Target, a putative restriction endonuclease domain-containing protein from Bacteroidota: MTFKSPFWYWSLVILLNLKCQKSGSMNREINIDSPRRTMMEVYKSLPEGTLVELIDNVLYMSPSPVYKHQKVLRQLFRILCDLIVDTDKGEVMIAPFDVYLNETSNAVQPDIVIVLKANLRILNEEGHIHGVPDLLVEVLSPGNTDHDLVRKKNLYEKFGVKEYWIVDPDTKQTSVFSLQNQKYQLHYEGLSNIESKLLTQSFQF

Starting binder, a nanobody numbered sequentially along its chain: QVQLVESGGGLVQAGGSLRLSCAASGFDFSVRVMAWYRQAPGKEREWVAAIGSDGSSTKYADSVKGRFTISRDNAKNTVYLQMNSLKPEDTAVYYCYVPNVEGYWGQGTQVTVSA

Predicted starting complex, target first:
Amino acid sequence: MTFKSPFWYWSLVILLNLKCQKSGSMNREINIDSPRRTMMEVYKSLPEGTLVELIDNVLYMSPSPVYKHQKVLRQLFRILCDLIVDTDKGEVMIAPFDVYLNETSNAVQPDIVIVLKANLRILNEEGHIHGVPDLLVEVLSPGNTDHDLVRKKNLYEKFGVKEYWIVDPDTKQTSVFSLQNQKYQLHYEGLSNIESKLLTQSFQF
Amino acid sequence: QVQLVESGGGLVQAGGSLRLSCAASGFDFSVRVMAWYRQAPGKEREWVAAIGSDGSSTKYADSVKGRFTISRDNAKNTVYLQMNSLKPEDTAVYYCYVPNVEGYWGQGTQVTVSA
């Protein structure tokens, strides 16, 4: 995957930096005498709602999801809210919503983010997640399968996400990876069914 | 090394039955979803059926629902496709497949349904 940023974005960033310097702005990272920017700075400068992720300093754009992706996402989200939010066991969020796995090189927008009660300190009413959620869910999109199946799986394992679900919206095949000794083990694969080790729950959708 | 070996194909008259088998080795069969695909001449491979790792969940393409039954025996590392009420439109090479993550295909077995 290659870095991709529209040309007009760079022109706008330069102009804004000049205005901020004249007004006494604290925007130190973007000025006329500093030609280099980190990829995290680029990521944070993109318009809100941009479907983009930063993984190991590489930007990955995502297409707008199609209806069947959203339909499966809705089904899972409702069940997870019932199981987790309504029982006061944690919080459940949906994309777009930034998760900064670290501050230098990795920011993701998983389809569903679950933070259990013992880990709620990573949530901020006024901000995004800076830290490692307990459970992440990805619903596959056309032309993006290696992103979820390989790249994000390896990333989440590295950062210690306790459980990772991959859901195919066409077949409703589910794969549940559980972290054991800092390595993902495939715990469960099913059809329209999920068995979670972390949540100690099984359900159909 | 991963191997998926299909068997049980052949020539059958319309309305007849066949049972396909797929013997798997080289991976942890018991935790994987298994699927059957088919490919008619000049057409793309199409999904036929899938079965969850414990055998409790199954899915079928609309074109085969009610006629085909997928099953598995985890002790034998084998997945089956029982095909009943066969139609000429079911003529294809049938492939065993392990979907997602690292997908693996078998070599296929020919099923021919004559009028």

The site lies on strands carrying the target's Q173, F177, L186, E189, G190 and L191, with loops and a helical stretch nearby. All three binder loops reach it: CDR1 meets L186, Q173 and E189 through L191, CDR2 meets E189, L191 and S192, and CDR3 meets Q173 and F177. Every structure and effect on binding here comes from computation, not from laboratory measurement. Substitutions are always in the binder.

For binding to the target, is S53->P with G103->R an upgrade or a downgrade?

Prediction: An upgrade. In CDR2, proline lacks a backbone NH and trades serine's hydrogen bonds to the target's E189 for packing. In CDR3, arginine replaces a glycine with no steady partner, forming a salt bridge with the target's D146 and lying against L149. Binder W47 and N100 also gain contacts, while V31 leaves target L186. The charge pair plausibly helps, but neither substitution is tested alone. Both enter the best design so far.

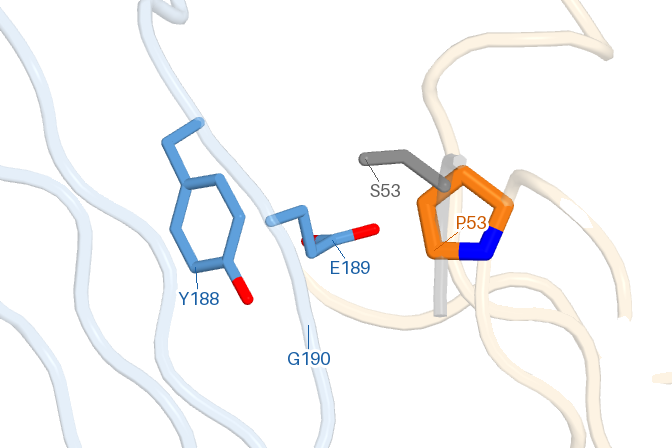
S53->P beside target Y188, E189 and G190, with the old side chain gray, the new one orange and target residues blue. Here and below, any dashes link polar atoms that lie close in one sampled model; the text goes by what most predictions agree on, which may be fewer bonds.

Do R32->Y and I51->Y together do anything to binding?

Prediction: Yes, they weaken it greatly. R32 in CDR1 pairs with the target's E189 and rests on L186, while I51 in CDR2 only grazes L191. The variant has no reliable placement on the target. Lost charge or added bulk could be responsible, and neither tyrosine is kept.

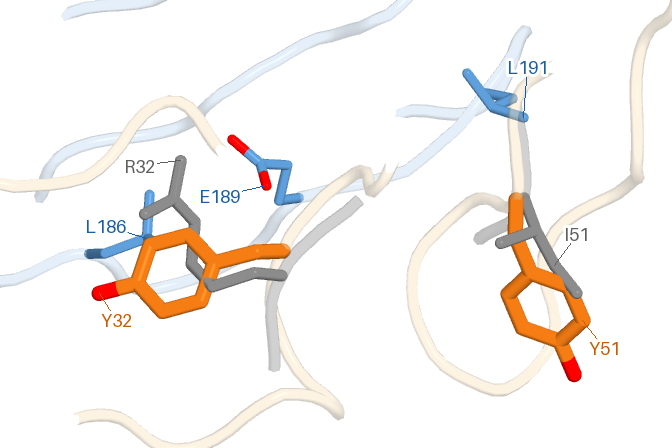
R32->Y and I51->Y overlaid on the earlier pose, with target L186, E189 and L191.

True or false: does V33->I with R103->L strengthen binding?

Prediction: False; binding gets weaker. In CDR1, isoleucine preserves valine's contacts with the target's Q173, E189, G190 and L191. Leucine at 103 still touches D146 but cannot pair with its charge, and it no longer reaches L149. That loss is the likelier cause, though isoleucine may contribute. V33 and R103 stay.

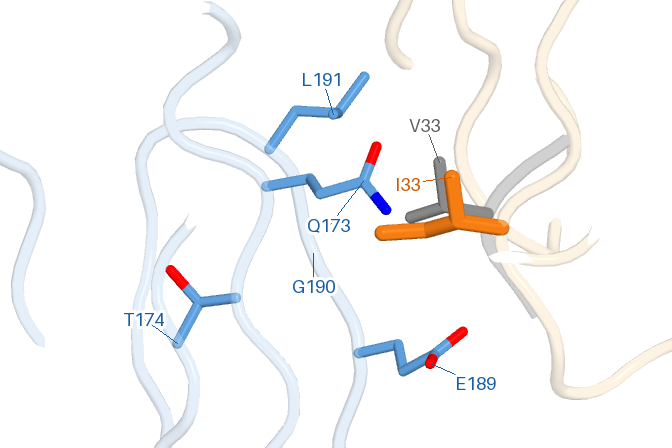
V33->I among target Q173, T174, E189, G190 and L191.

Would V33->S hurt how this binder sticks to the target?

Prediction: Yes, badly. Serine keeps the backbone hydrogen bond to the target's E189 and still meets Q173, but gives up G190 and L191. Binder V101 also leaves target F177, although W47 gains D170. A small polar side chain probably cannot cover the nonpolar surface that valine does, so valine stays.

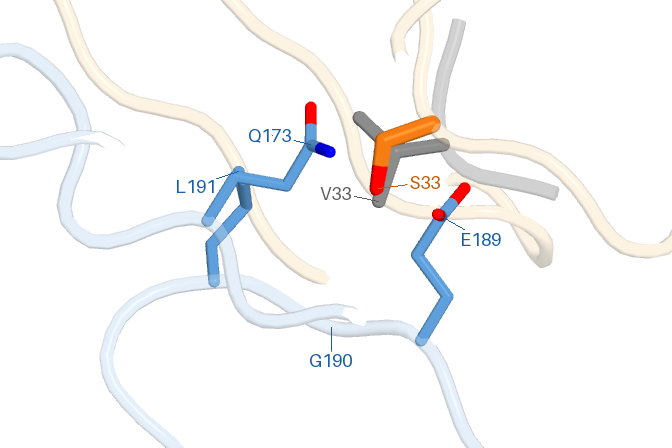
V33->S with target Q173, E189, G190 and L191.

If the binder carried K59->T, would its binding get stronger?

Prediction: Yes, it would. Lysine in CDR2 touches the target's T171 and hydrogen-bonds to S192. Threonine still rests against T171 but bonds to its backbone instead, and the binder's framework W47 gains contact with D170. A short, less flexible side chain may seat this target loop more snugly. T59 joins P53 and R103 in the best design so far.

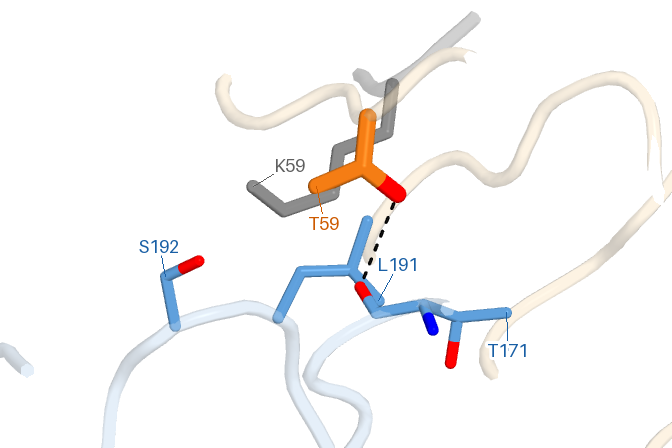
K59->T near target T171, L191 and S192.

Is T59->K with P99->V an upgrade or a downgrade?

Prediction: A large downgrade. Lysine returns to the target's S192 and loses T171, undoing a favorable substitution. Valine in CDR3 touches Q173 as proline does, but its neighbors suffer: N100 loses target L149, and V101 loses F177 and L186, which R32 now reaches. Proline may hold the loop in shape, though this step cannot separate the two effects. Both are dropped.

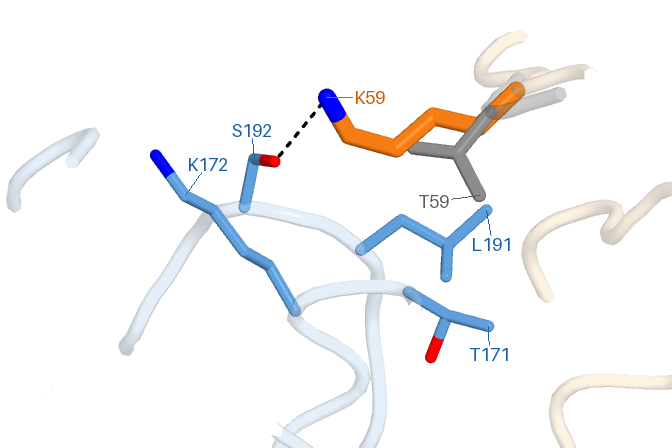
T59->K with target T171, K172, L191 and S192.

Does V33->Y do anything to binding at all?

Prediction: Yes, it weakens it severely. Valine sits among the target's Q173, E189, G190 and L191, and with tyrosine there the binder finds no dependable pose. Taken with the serine result, this suggests a space that needs filling but has no room for an aromatic ring. V33 remains.

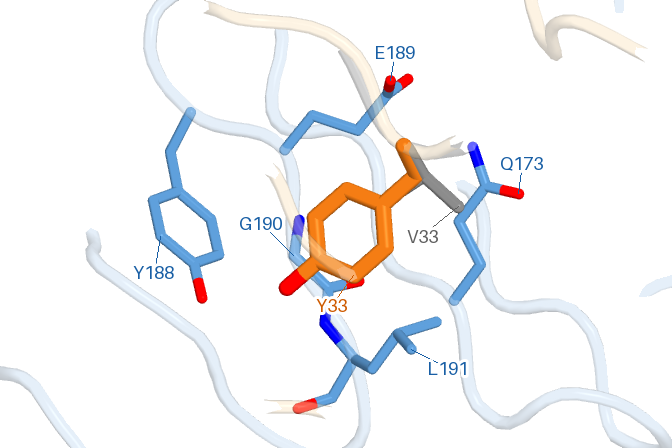
V33->Y overlaid on the earlier pose, with target Q173 and Y188 through L191.

True or false: does T59->K with N100->Y improve binding?

Prediction: False; binding declines. N100 in CDR3 lies against the target's L149 and hydrogen-bonds to S175, and tyrosine exchanges both for the nonpolar L140 and I166. Lysine again swaps the bond to T171's backbone for one to S192, and binder W47, A50 and V101 each lose a contact. Since lysine is already the poorer choice at 59, tyrosine's own effect is unclear. Neither is kept.

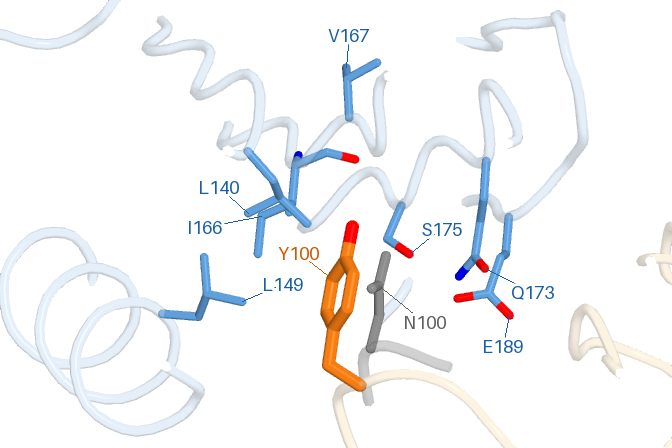
N100->Y among target L140, L149, I166, Q173 and S175.

Would N100->G hurt the binder's hold on the target?

Prediction: Yes, it would hurt. Glycine loses the hydrogen bond to the target's S175 and only brushes L149 and Q173. Binder V101 moves from L186 to L149, and S57 gains L191. This single substitution suggests that asparagine's side chain is useful, although glycine may also loosen the loop. N100 stays.

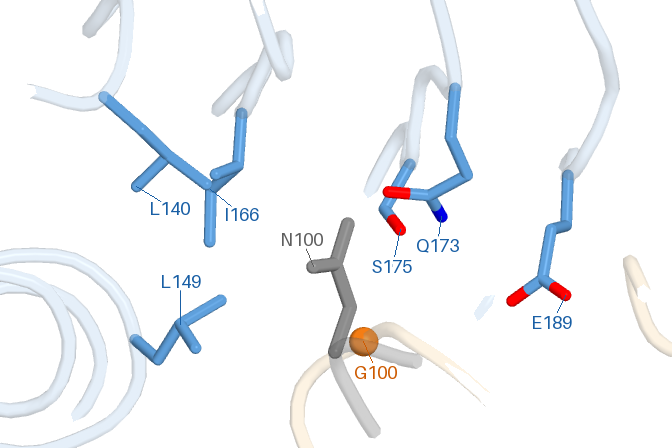
N100->G with target L149, Q173, S175 and their neighbors.

If the binder carried R32->N and N100->R, would it bind more strongly?

Prediction: No, it would bind far more weakly. Neutral, shorter asparagine at 32 loses the salt bridge to the target's E189 and finds no steady partner. Arginine at 100 keeps a bond to S175 but touches Q173 in place of L149. Binder V33 loses its backbone bond to E189, and V101 loses F177 and L186. Both loops appear disturbed, and the pair is discarded.

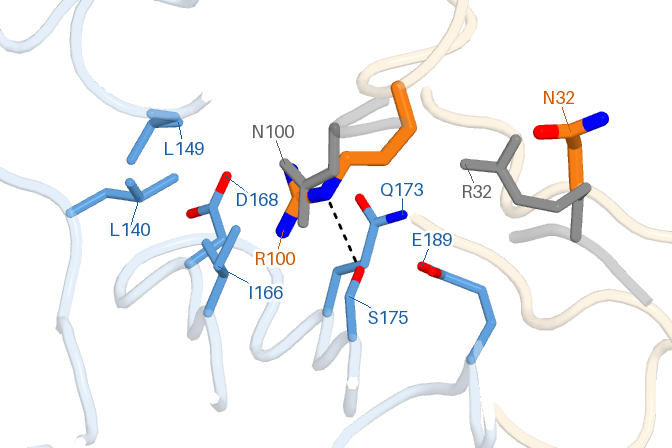
R32->N and N100->R with target L149, Q173, S175 and E189.

Is the variant with G52->Y and T59->Y an upgrade or a downgrade?

Prediction: A steep downgrade. In CDR2, G52 just skims the target's L191, while T59 bonds to the backbone of T171. With two large rings in their place, no convincing complex emerges. Crowding is a reasonable guess, at either position, and neither substitution carries forward.

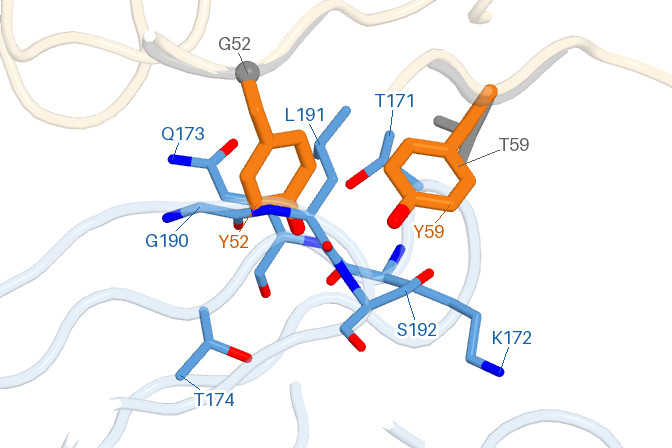
G52->Y and T59->Y overlaid on the earlier pose, with target T171, L191 and S192.

Do V31->R and P53->E make any difference to binding?

Prediction: Yes, they weaken it. In CDR1, valine hardly reaches the target's E189, whereas arginine gains a hydrogen bond to the backbone of L186. Glutamate, however, loses proline's packing against E189 and brings a negative charge near that acidic residue. Repulsion may outweigh the new bond and a new contact between binder S57 and target L191. V31 and P53 remain.

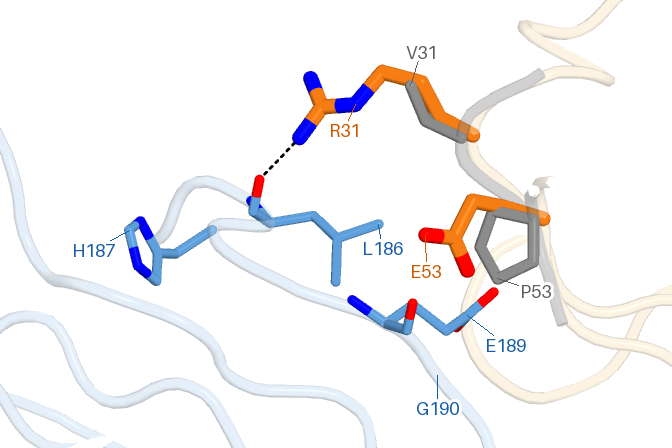
V31->R and P53->E beside target L186, H187, E189 and G190.

True or false: does A50->I strengthen binding?

Prediction: False; binding gets much weaker. Alanine in CDR2 lies against the target's T171 and L191, and isoleucine touches the same two. But binder T59 loses its hold on T171 entirely and W47 loses D170, while S57 gains L191. The larger side chain seems to wedge the target loop away from its partners, so alanine stays.

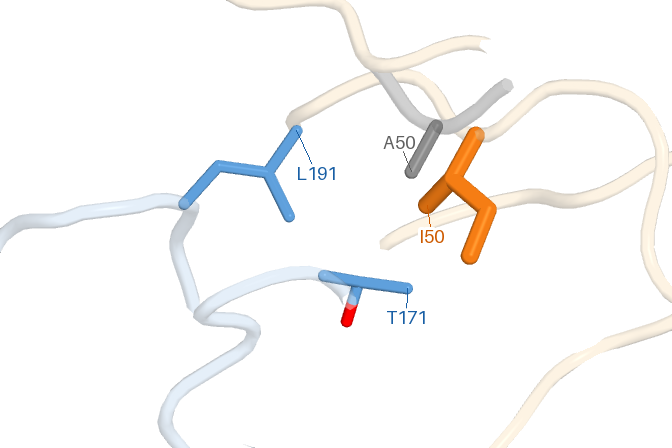
A50->I with target T171 and L191.

Would V33->F with N100->W hurt binding?

Prediction: Yes, a great deal. Aromatic rings replace both the valine nestled against the target's E189 through L191 and the asparagine bonded to S175, and the binder has no trustworthy pose. This agrees with tyrosine's effect at 33, but says little about tryptophan alone. Both are set aside.

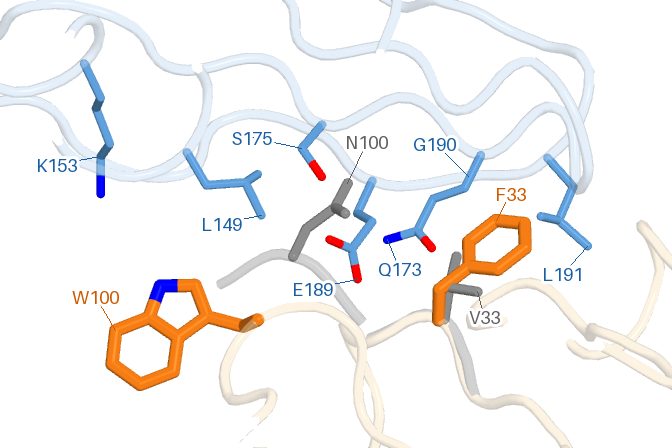
V33->F and N100->W overlaid on the earlier pose, with target L149, S175, E189 and L191.

If the binder carried G52->M and T59->S, would binding get stronger?

Prediction: No, it would weaken sharply. No well-defined pose remains to compare with glycine's light touch on the target's L191 or threonine's bond to T171. Serine retains a hydroxyl, and both variants that enlarge position 52 fare badly, so suspicion falls on replacing glycine, though that is never tested alone. G52 and T59 stay.

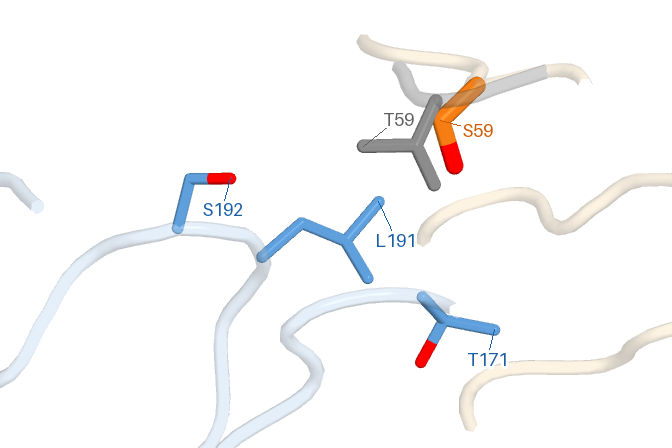
T59->S near target T171, L191 and S192.

Is R32->F with S57->T an upgrade or a downgrade?

Prediction: A downgrade. Phenylalanine rests on the target's L186 but gives up the salt bridge to E189. In CDR2, threonine makes fuller contact with L191 than serine does. Meanwhile binder V33 loses its backbone bond to E189, as it does in the variant with asparagine at 32, and V101 loses F177. Arginine may help hold CDR1 in register, and neither substitution is kept.

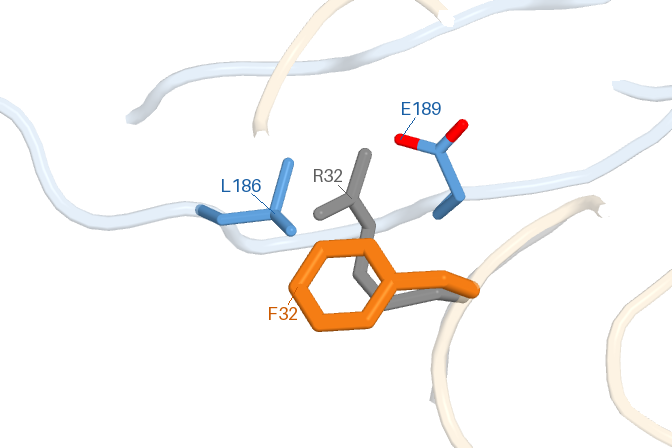
R32->F with target L186 and E189.

The best design overall carries S53->P, K59->T and G103->R. It is predicted to bind better than the start, with moderate confidence in its interface.

Final binder: QVQLVESGGGLVQAGGSLRLSCAASGFDFSVRVMAWYRQAPGKEREWVAAIGPDGSSTTYADSVKGRFTISRDNAKNTVYLQMNSLKPEDTAVYYCYVPNVERYWGQGTQVTVSA

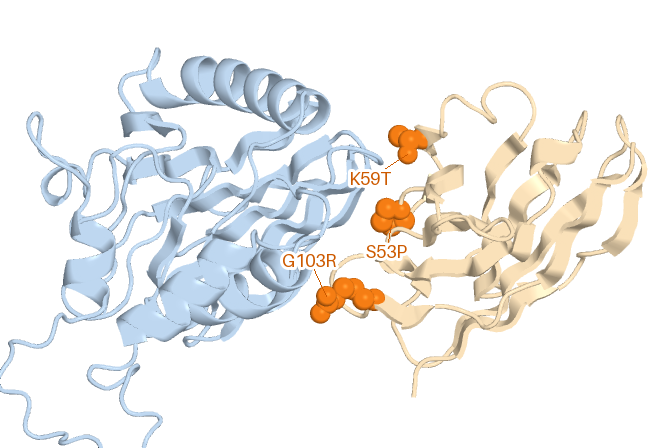
The final complex, with the target pale blue, the binder pale orange and side chains that differ from the start as orange spheres.

So what does this target want? The predictions favor a compact nonpolar valine at binder position 33, covering the target's Q173 and E189 through L191. They favor a small alanine at 50 and threonine at 59, which with W47 engage the target's D170 and T171 loop. In CDR3, asparagine at 100 bonds to target S175, while P99 meets Q173 and V101 covers F177 and L186. Arginines at 32 and 103 answer the target's acidic E189 and D146, and proline at 53 lies against E189, though support for these three comes only from paired substitutions.

The predictions argue against serine or an aromatic ring at 33, extra bulk at 50, a return to lysine at 59 and glycine at 100. More tentatively, they discourage enlarging G52, removing either of those arginines, or placing an acidic side chain beside the target's E189.